# A nanobody on the aromatic face of a cold-shock domain

The surface covered by this nanobody lay mainly on the β-strands of a bacterial cold-shock domain (CSD) protein. It displayed a tryptophan, a tyrosine, two phenylalanines and a histidine, with charged side chains around them. All structures and binding outcomes described here were computed, not measured.

Target sequence: MSDVKIDGTVKWFNPRKGYGFIATPDGRDIFVHYSSISGDGYKTLAEGDSVIFDIVEGDKGLRAENVIPKSASTTEEPVTEEQATEEVES

Starting nanobody: QVQLQESGGGLVQPGGSLRLSCTASESLDDIAPIGWYRQISGKERELVARIWSGGSNIDYSDSVKGRFTITRDNTKNTVYLQMNSLKRGDTAVYYCNARLLSDYSYETIWGQGTQVTVSS

Computed backbone of the complex, before any changes:
Amino acid sequence: MSDVKIDGTVKWFNPRKGYGFIATPDGRDIFVHYSSISGDGYKTLAEGDSVIFDIVEGDKGLRAENVIPKSASTTEEPVTEEQATEEVES
Amino acid sequence: QVQLQESGGGLVQPGGSLRLSCTASESLDDIAPIGWYRQISGKERELVARIWSGGSNIDYSDSVKGRFTITRDNTKNTVYLQMNSLKRGDTAVYYCNARLLSDYSYETIWGQGTQVTVSS
């Protein structure tokens, strides 16, 4: 209950510094650091990316945690496509 | 510590124009966003315009869209608010506001405010 999943849009992100802000539908800008981005590989965001995340209260105010880029995470579910099971038999 | 210095306020007639300036005491490289809020007497501060580092991302309140333009000059560490077609309802104290970003946090910085009065 404490962590409500929030849809947001990356308002601005500096990839060299590794920080930025995510805009929420209710008009807040939530600080995000690259270490809070979930997933493997490079941890960066681009302006305009759709994300889902938790808002948590830190020592210096609200920040985003467990940030998941929607476009990056939705393209490959090994369950549906391939080939893995029924459709793709070679 | 970063400080913000506003200038350019004053008395102007309806339909007139003013340009506000806000100069930061340090580079704008770690400042995003920077812009202007205003406080109309008896109301809470409200966003007027702000510009995000990286150039193209600008927010305007609906009440000023088409009349106000925010720009930034990184070489002077300054943002400008060009206010055209001023109305009596634009009378307010205008505050520069910025967020100074650091490793894992940010600090919100306000200027002292500059009065804009639109009156005949």

Numbering runs sequentially along each chain, without an antibody scheme. In the binder's CDR1, Asp30 engaged target Lys17 and Tyr19, and Ala32 rested against target Trp12. CDR2 covered the target's Lys11, Trp12, Phe21, Asp29 and Glu47, while CDR3 lay across the aromatic side chains and reached target Lys60.

## CDR3 over the aromatic patch

The binder bearing D103G was predicted to stick far less well than the starting design. Asp103 had only grazed target Tyr19 and His33, and the variant could not be placed reliably. Such slight contacts did not explain the loss, although glycine may have loosened the loop.

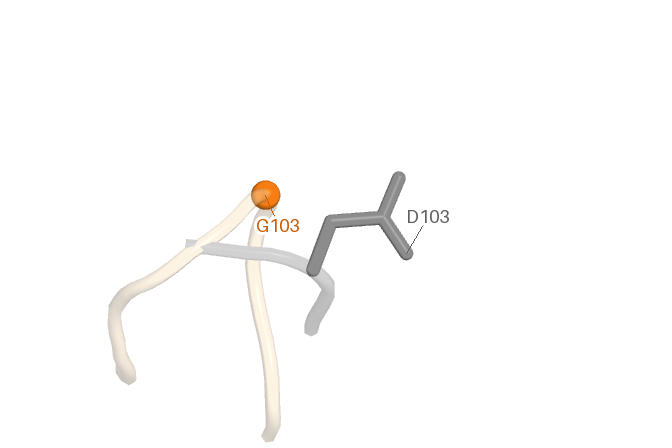
D103G laid onto the earlier pose, with the old side chain gray and the new orange; target residues, blue elsewhere, are too distant to be drawn. Each close-up shows one of several predicted models, with close polar atoms joined by dashes; some don't hold up in repeat predictions, and the text doesn't count them.

With L101K applied, computed binding went down sharply. Leu101 had nestled among target Trp12, Tyr19, Phe21 and Phe31. The lysine variant had no dependable pose, plausibly because burying a charge among these rings was costly.

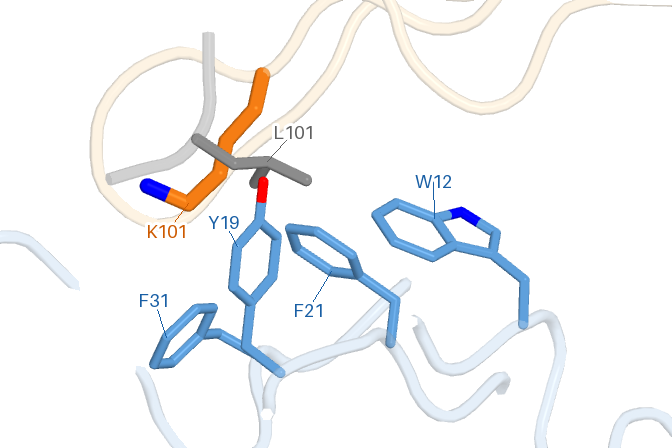
L101K with target Trp12, Tyr19, Phe21 and Phe31.

## CDR2 beside target Lys11 and Trp12

N57L was expected to weaken binding. Asn57 had hydrogen-bonded to target Lys11, including its backbone, and to Glu47. The new pose was uncertain, but a leucine side chain could supply none of these bonds.

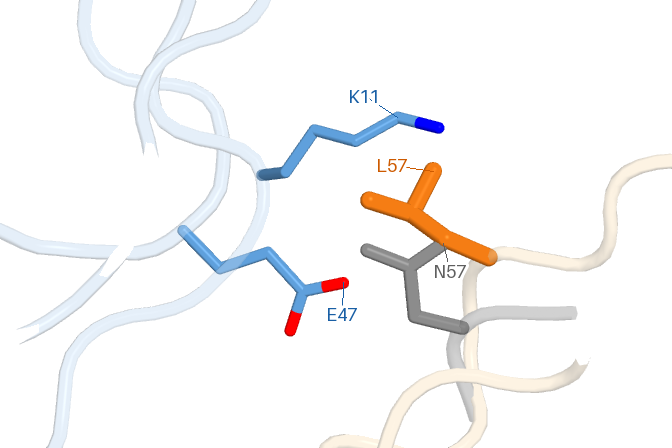
N57L with target Lys11 and Glu47.

N57W left the modelled hold looser than that of the starting design. Again no clear pose emerged, and a larger surface was apparently no substitute for asparagine's compact hydrogen-bonding amide.

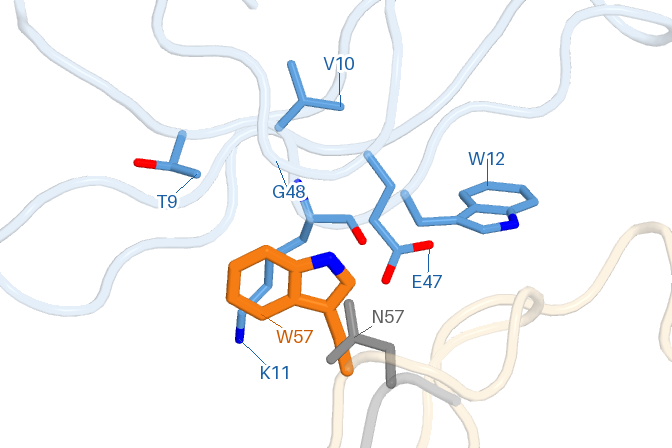
N57W with nearby target residues, including Lys11, Trp12 and Glu47.

The S53G variant was predicted to lose much of its affinity. Ser53 had leaned on target Trp12, and without its side chain the binder found no settled position. That contact, or serine's restraint on the backbone, may have mattered in this design.

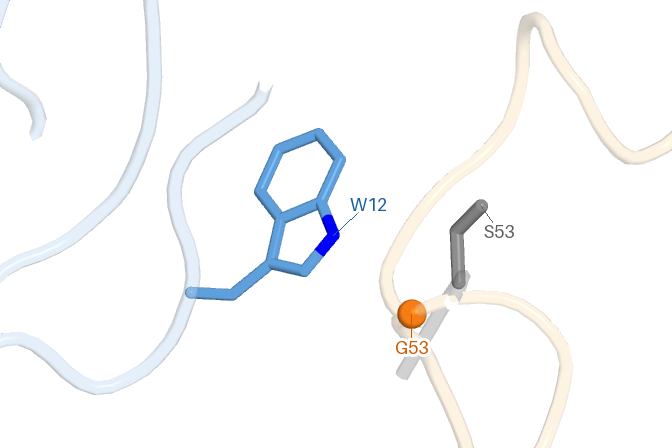
S53G laid onto the earlier pose, beside target Trp12.

## From target Asp29 to Lys60

Introducing R99T gave looser predicted binding. Arg99 had both lain against target Phe21 and formed a salt bridge with Asp29. The variant's placement was unresolved, but short, neutral threonine seemed poorly equipped for either role.

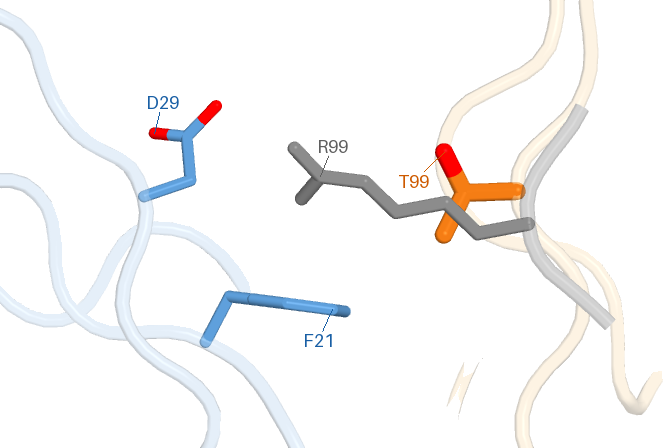
R99T with target Phe21 and Asp29.

The binder bearing W52F and Y104D was modelled as sticking far less well than the starting design. Trp52 had spanned target Lys11, Trp12, Phe21 and Asp29, while Tyr104 had touched target His33. Both changes removed aromatic surface, but no trustworthy pose resulted and neither could be blamed alone.

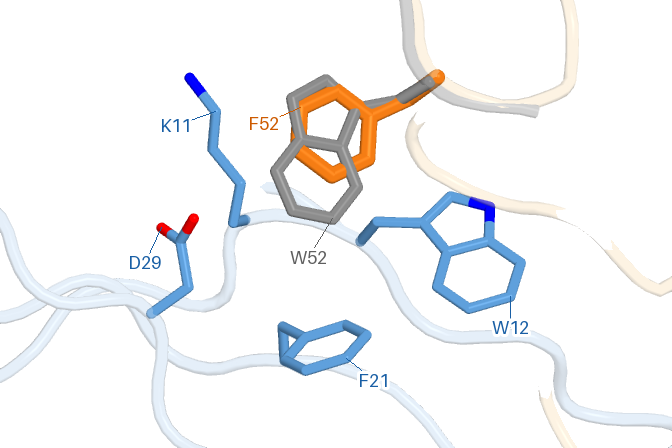
W52F laid onto the earlier pose, with target Lys11, Trp12, Phe21 and Asp29.

When I31M and S105G were applied, computed binding went up. Binder position 31 made no persistent target contact before or after. Ser105 had rested on target Lys60, whereas Gly105 only brushed Lys60 and Phe31, and binder Glu107 gained a salt bridge to that lysine. Glycine may have let the loop adjust, though its effect was not isolated. Both changes were carried forward in the best design so far.

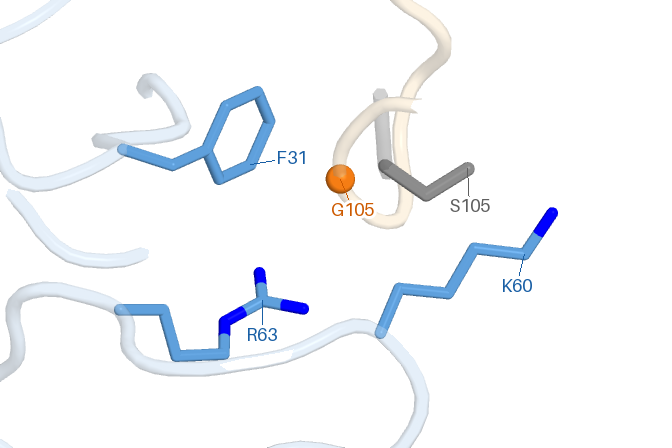
S105G with target Phe31, Lys60 and Arg63.

R99Y with Y104W was expected to weaken binding relative to that design. Tyr99 kept the contact with target Phe21 but lost the salt bridge to Asp29. Tyr104 had by then formed a backbone hydrogen bond to target Arg63, whereas Trp104 merely skimmed target Phe31 and Lys60. Binder Glu107 also lost its bridge to Lys60, so weaker charge pairing was a plausible cause.

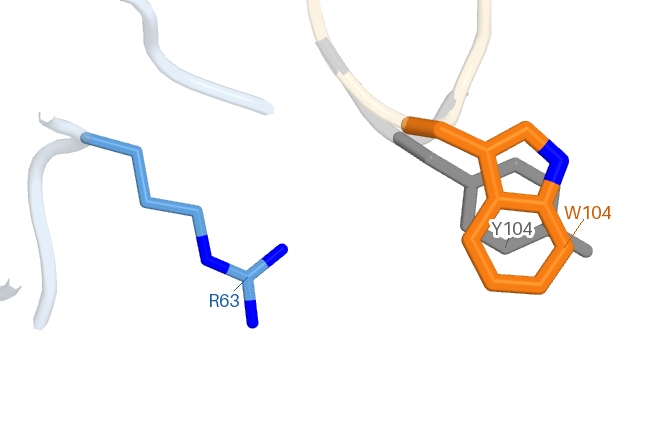
Y104W with target Arg63.

S102M and Y106P left the predicted hold far looser, with no reliable pose. Ser102 had scarcely reached target Tyr19 and Phe31, but Tyr106 had pressed against target Phe21 and Phe31. Proline removed that ring and constrained the backbone, a likely cost, although the bulkier methionine may have contributed.

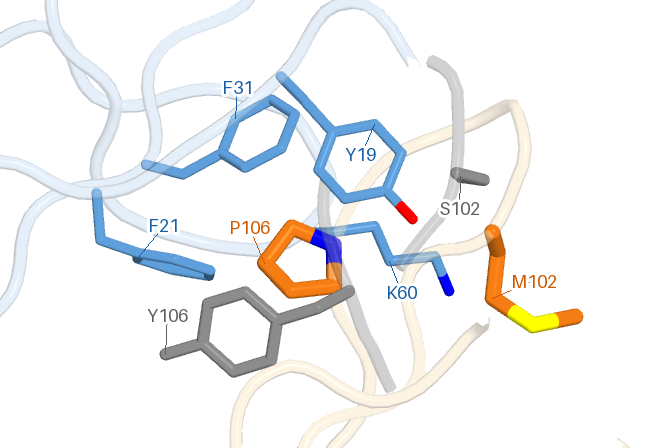
Y106P and S102M with target Tyr19, Phe21, Phe31 and Lys60.

## The charged rim and its neighbouring rings

The N57K variant was predicted to lose a great deal of affinity. Lys57 formed a salt bridge with target Glu47 and still touched Lys11, but asparagine's hydrogen bonds were gone. Target Lys11 lost its bridge to binder Asp59 and lay near the like charge of binder Arg50. Binder Trp52 and Tyr106 also lost contact with target Asp29 and Phe31, respectively. The new ion pair apparently could not repay the wider disruption.

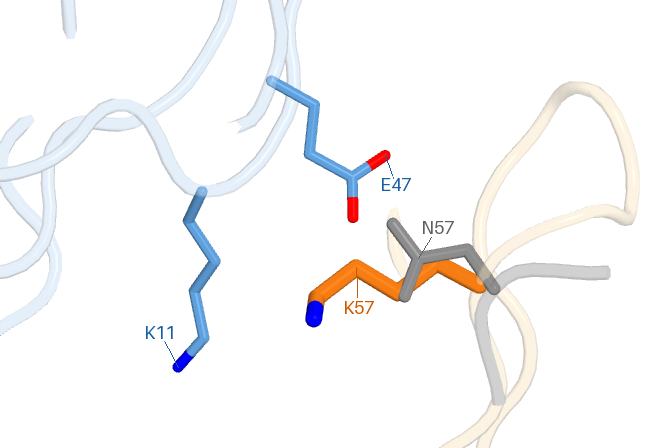
N57K with target Lys11 and Glu47, the old binder laid onto the new pose.

Introducing R50K and L101Y gave much looser computed binding and left the pose in doubt. Arg50 had paired with target Asp29, and Leu101 had sat within the aromatic cluster. Lysine may have lacked arginine's reach, or tyrosine may have crowded the rings; the two effects could not be separated.

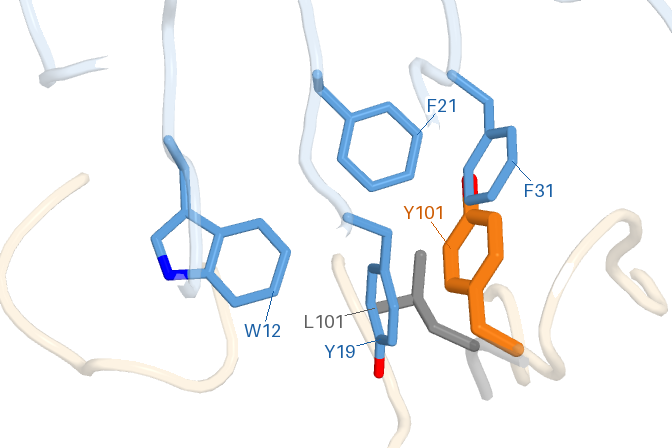
L101Y with target Trp12, Tyr19, Phe21 and Phe31.

The binder bearing R50S was predicted to stick far less well than the best design so far. Ser50 made no lasting contact in place of the bridge to target Asp29, and binder Asn57 lost a hydrogen bond to target Lys11. This single change suggested that Arg50 both paired with the acid and supported the neighbouring polar network.

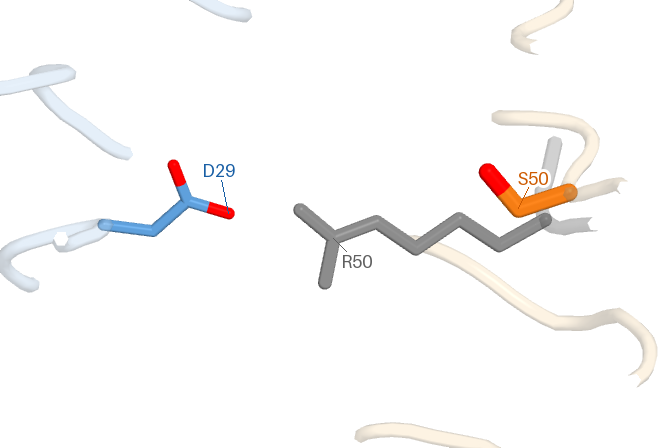
R50S with target Asp29.

With A32P and R99F applied, modelled binding fell steeply. Pro32 touched target Trp12 as alanine had, and Phe99 stayed against target Phe21 but could not pair with Asp29. Binder Asp30 also lost its hydrogen bond to target Tyr19. Preserved packing seemed insufficient once these polar links were gone.

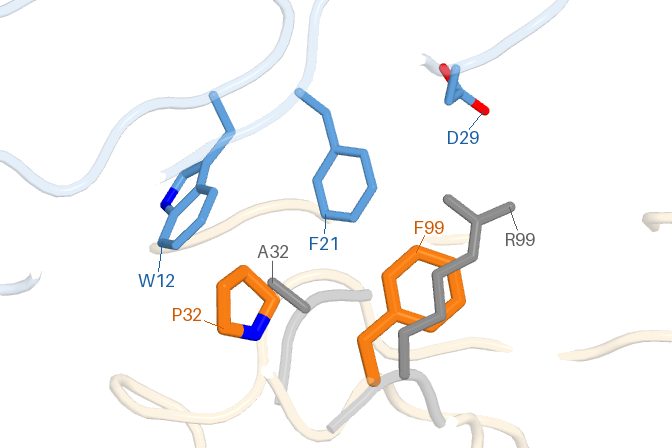
A32P and R99F with target Trp12, Phe21 and Asp29.

## Across the rings from target His33 to Trp12

L101P with D103G was expected to weaken binding greatly. Of the target rings that leucine had touched, Pro101 retained only Tyr19. Asp103, which in the best design so far lay against target His33 and hydrogen-bonded to it, gave way to a glycine without stable contacts. Hydrogen bonds from binder Asp30 to target Tyr19 and from binder Asn57 to target Lys11 also vanished, suggesting a disturbance beyond CDR3.

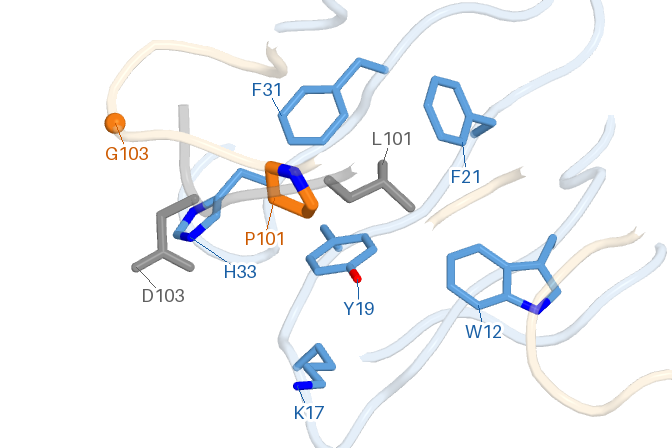
L101P and D103G with target Trp12, Lys17, Tyr19, Phe21, Phe31 and His33.

D59G and Y106F left the computed hold far looser, and the binder's position was uncertain. Asp59 had paired with target Lys11, and Tyr106 had covered target Phe21 and Phe31. Since phenylalanine kept the ring, the missing charge was the more obvious suspect, but the tyrosine hydroxyl could also have mattered.

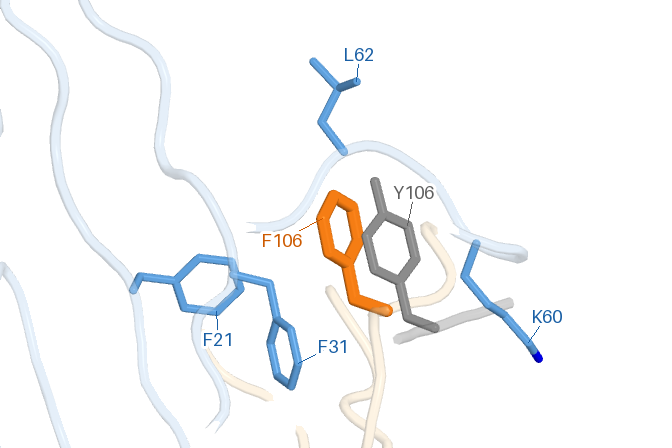
Y106F with target Phe21, Phe31, Lys60 and Leu62.

The variant with R99F and S102L was predicted to lose affinity heavily and yielded no convincing pose. It removed the arginine that had met target Phe21 and Asp29, and added bulk where serine had only grazed target Tyr19 and Phe31. Either could have contributed, though every variant replacing Arg99 had fared worse.

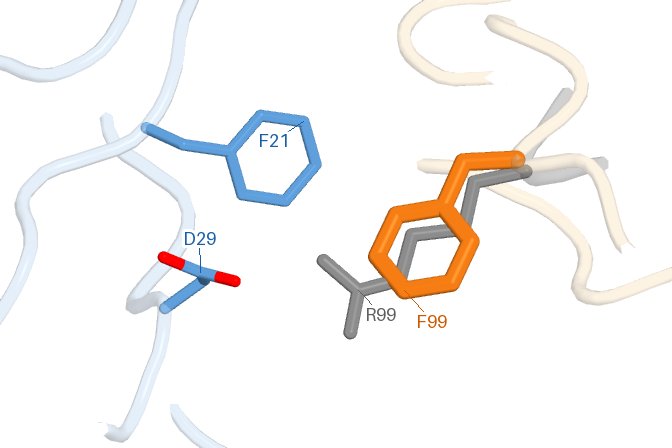
R99F with target Phe21 and Asp29.

Introducing S53G into the best design so far gave tighter predicted binding, and the change was kept. Here Ser53 had both touched and hydrogen-bonded to target Trp12, while Gly53 made only glancing contact, so the contacts did not explain the gain. The same change had been strongly unfavourable before I31M and S105G, so its effect appeared to depend on the rest of the binder.

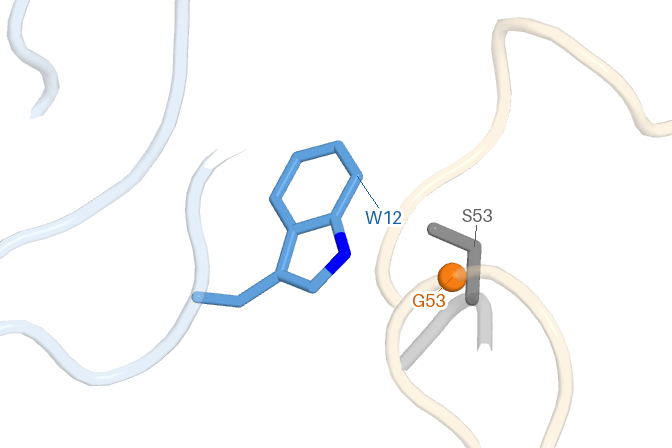
S53G with target Trp12.

## The interface as a whole

The best design overall carried I31M, S53G and S105G. It was predicted to bind far better than the starting nanobody, with moderate confidence in the modelled interface.

Final nanobody: QVQLQESGGGLVQPGGSLRLSCTASESLDDMAPIGWYRQISGKERELVARIWGGGSNIDYSDSVKGRFTITRDNTKNTVYLQMNSLKRGDTAVYYCNARLLSDYGYETIWGQGTQVTVSS

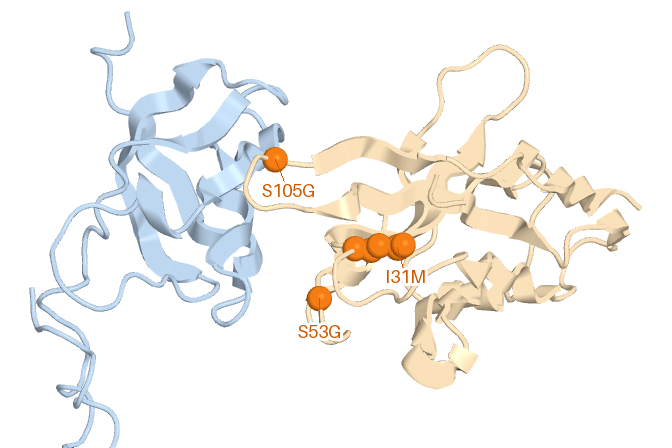
The final complex, with the target pale blue, the binder pale orange and the side chains that differ from the start as orange spheres.

Against the target's rings, the predictions favoured a binder with aliphatic Leu101 at the centre and aromatic Trp52 and Tyr106 alongside. Around them, they favoured matched polar partners: binder Arg50 for target Asp29, Asp59 for target Lys11, Asn57 for target Lys11 and Glu47, and Asp103 for target His33. Binder Asp30, never varied, retained its links to target Lys17 and Tyr19. Arginine remained preferred at binder position 99, although the final model showed only its packing against target Phe21.

The predictions disfavoured a charge at binder position 101, larger or hydrophobic replacements for Asn57, and variants that traded salt bridges for packing alone. Glycine suited binder position 105 alongside Met31, and position 53 only once those changes were present, whereas both variants with glycine at position 103 were expected to bind far more weakly.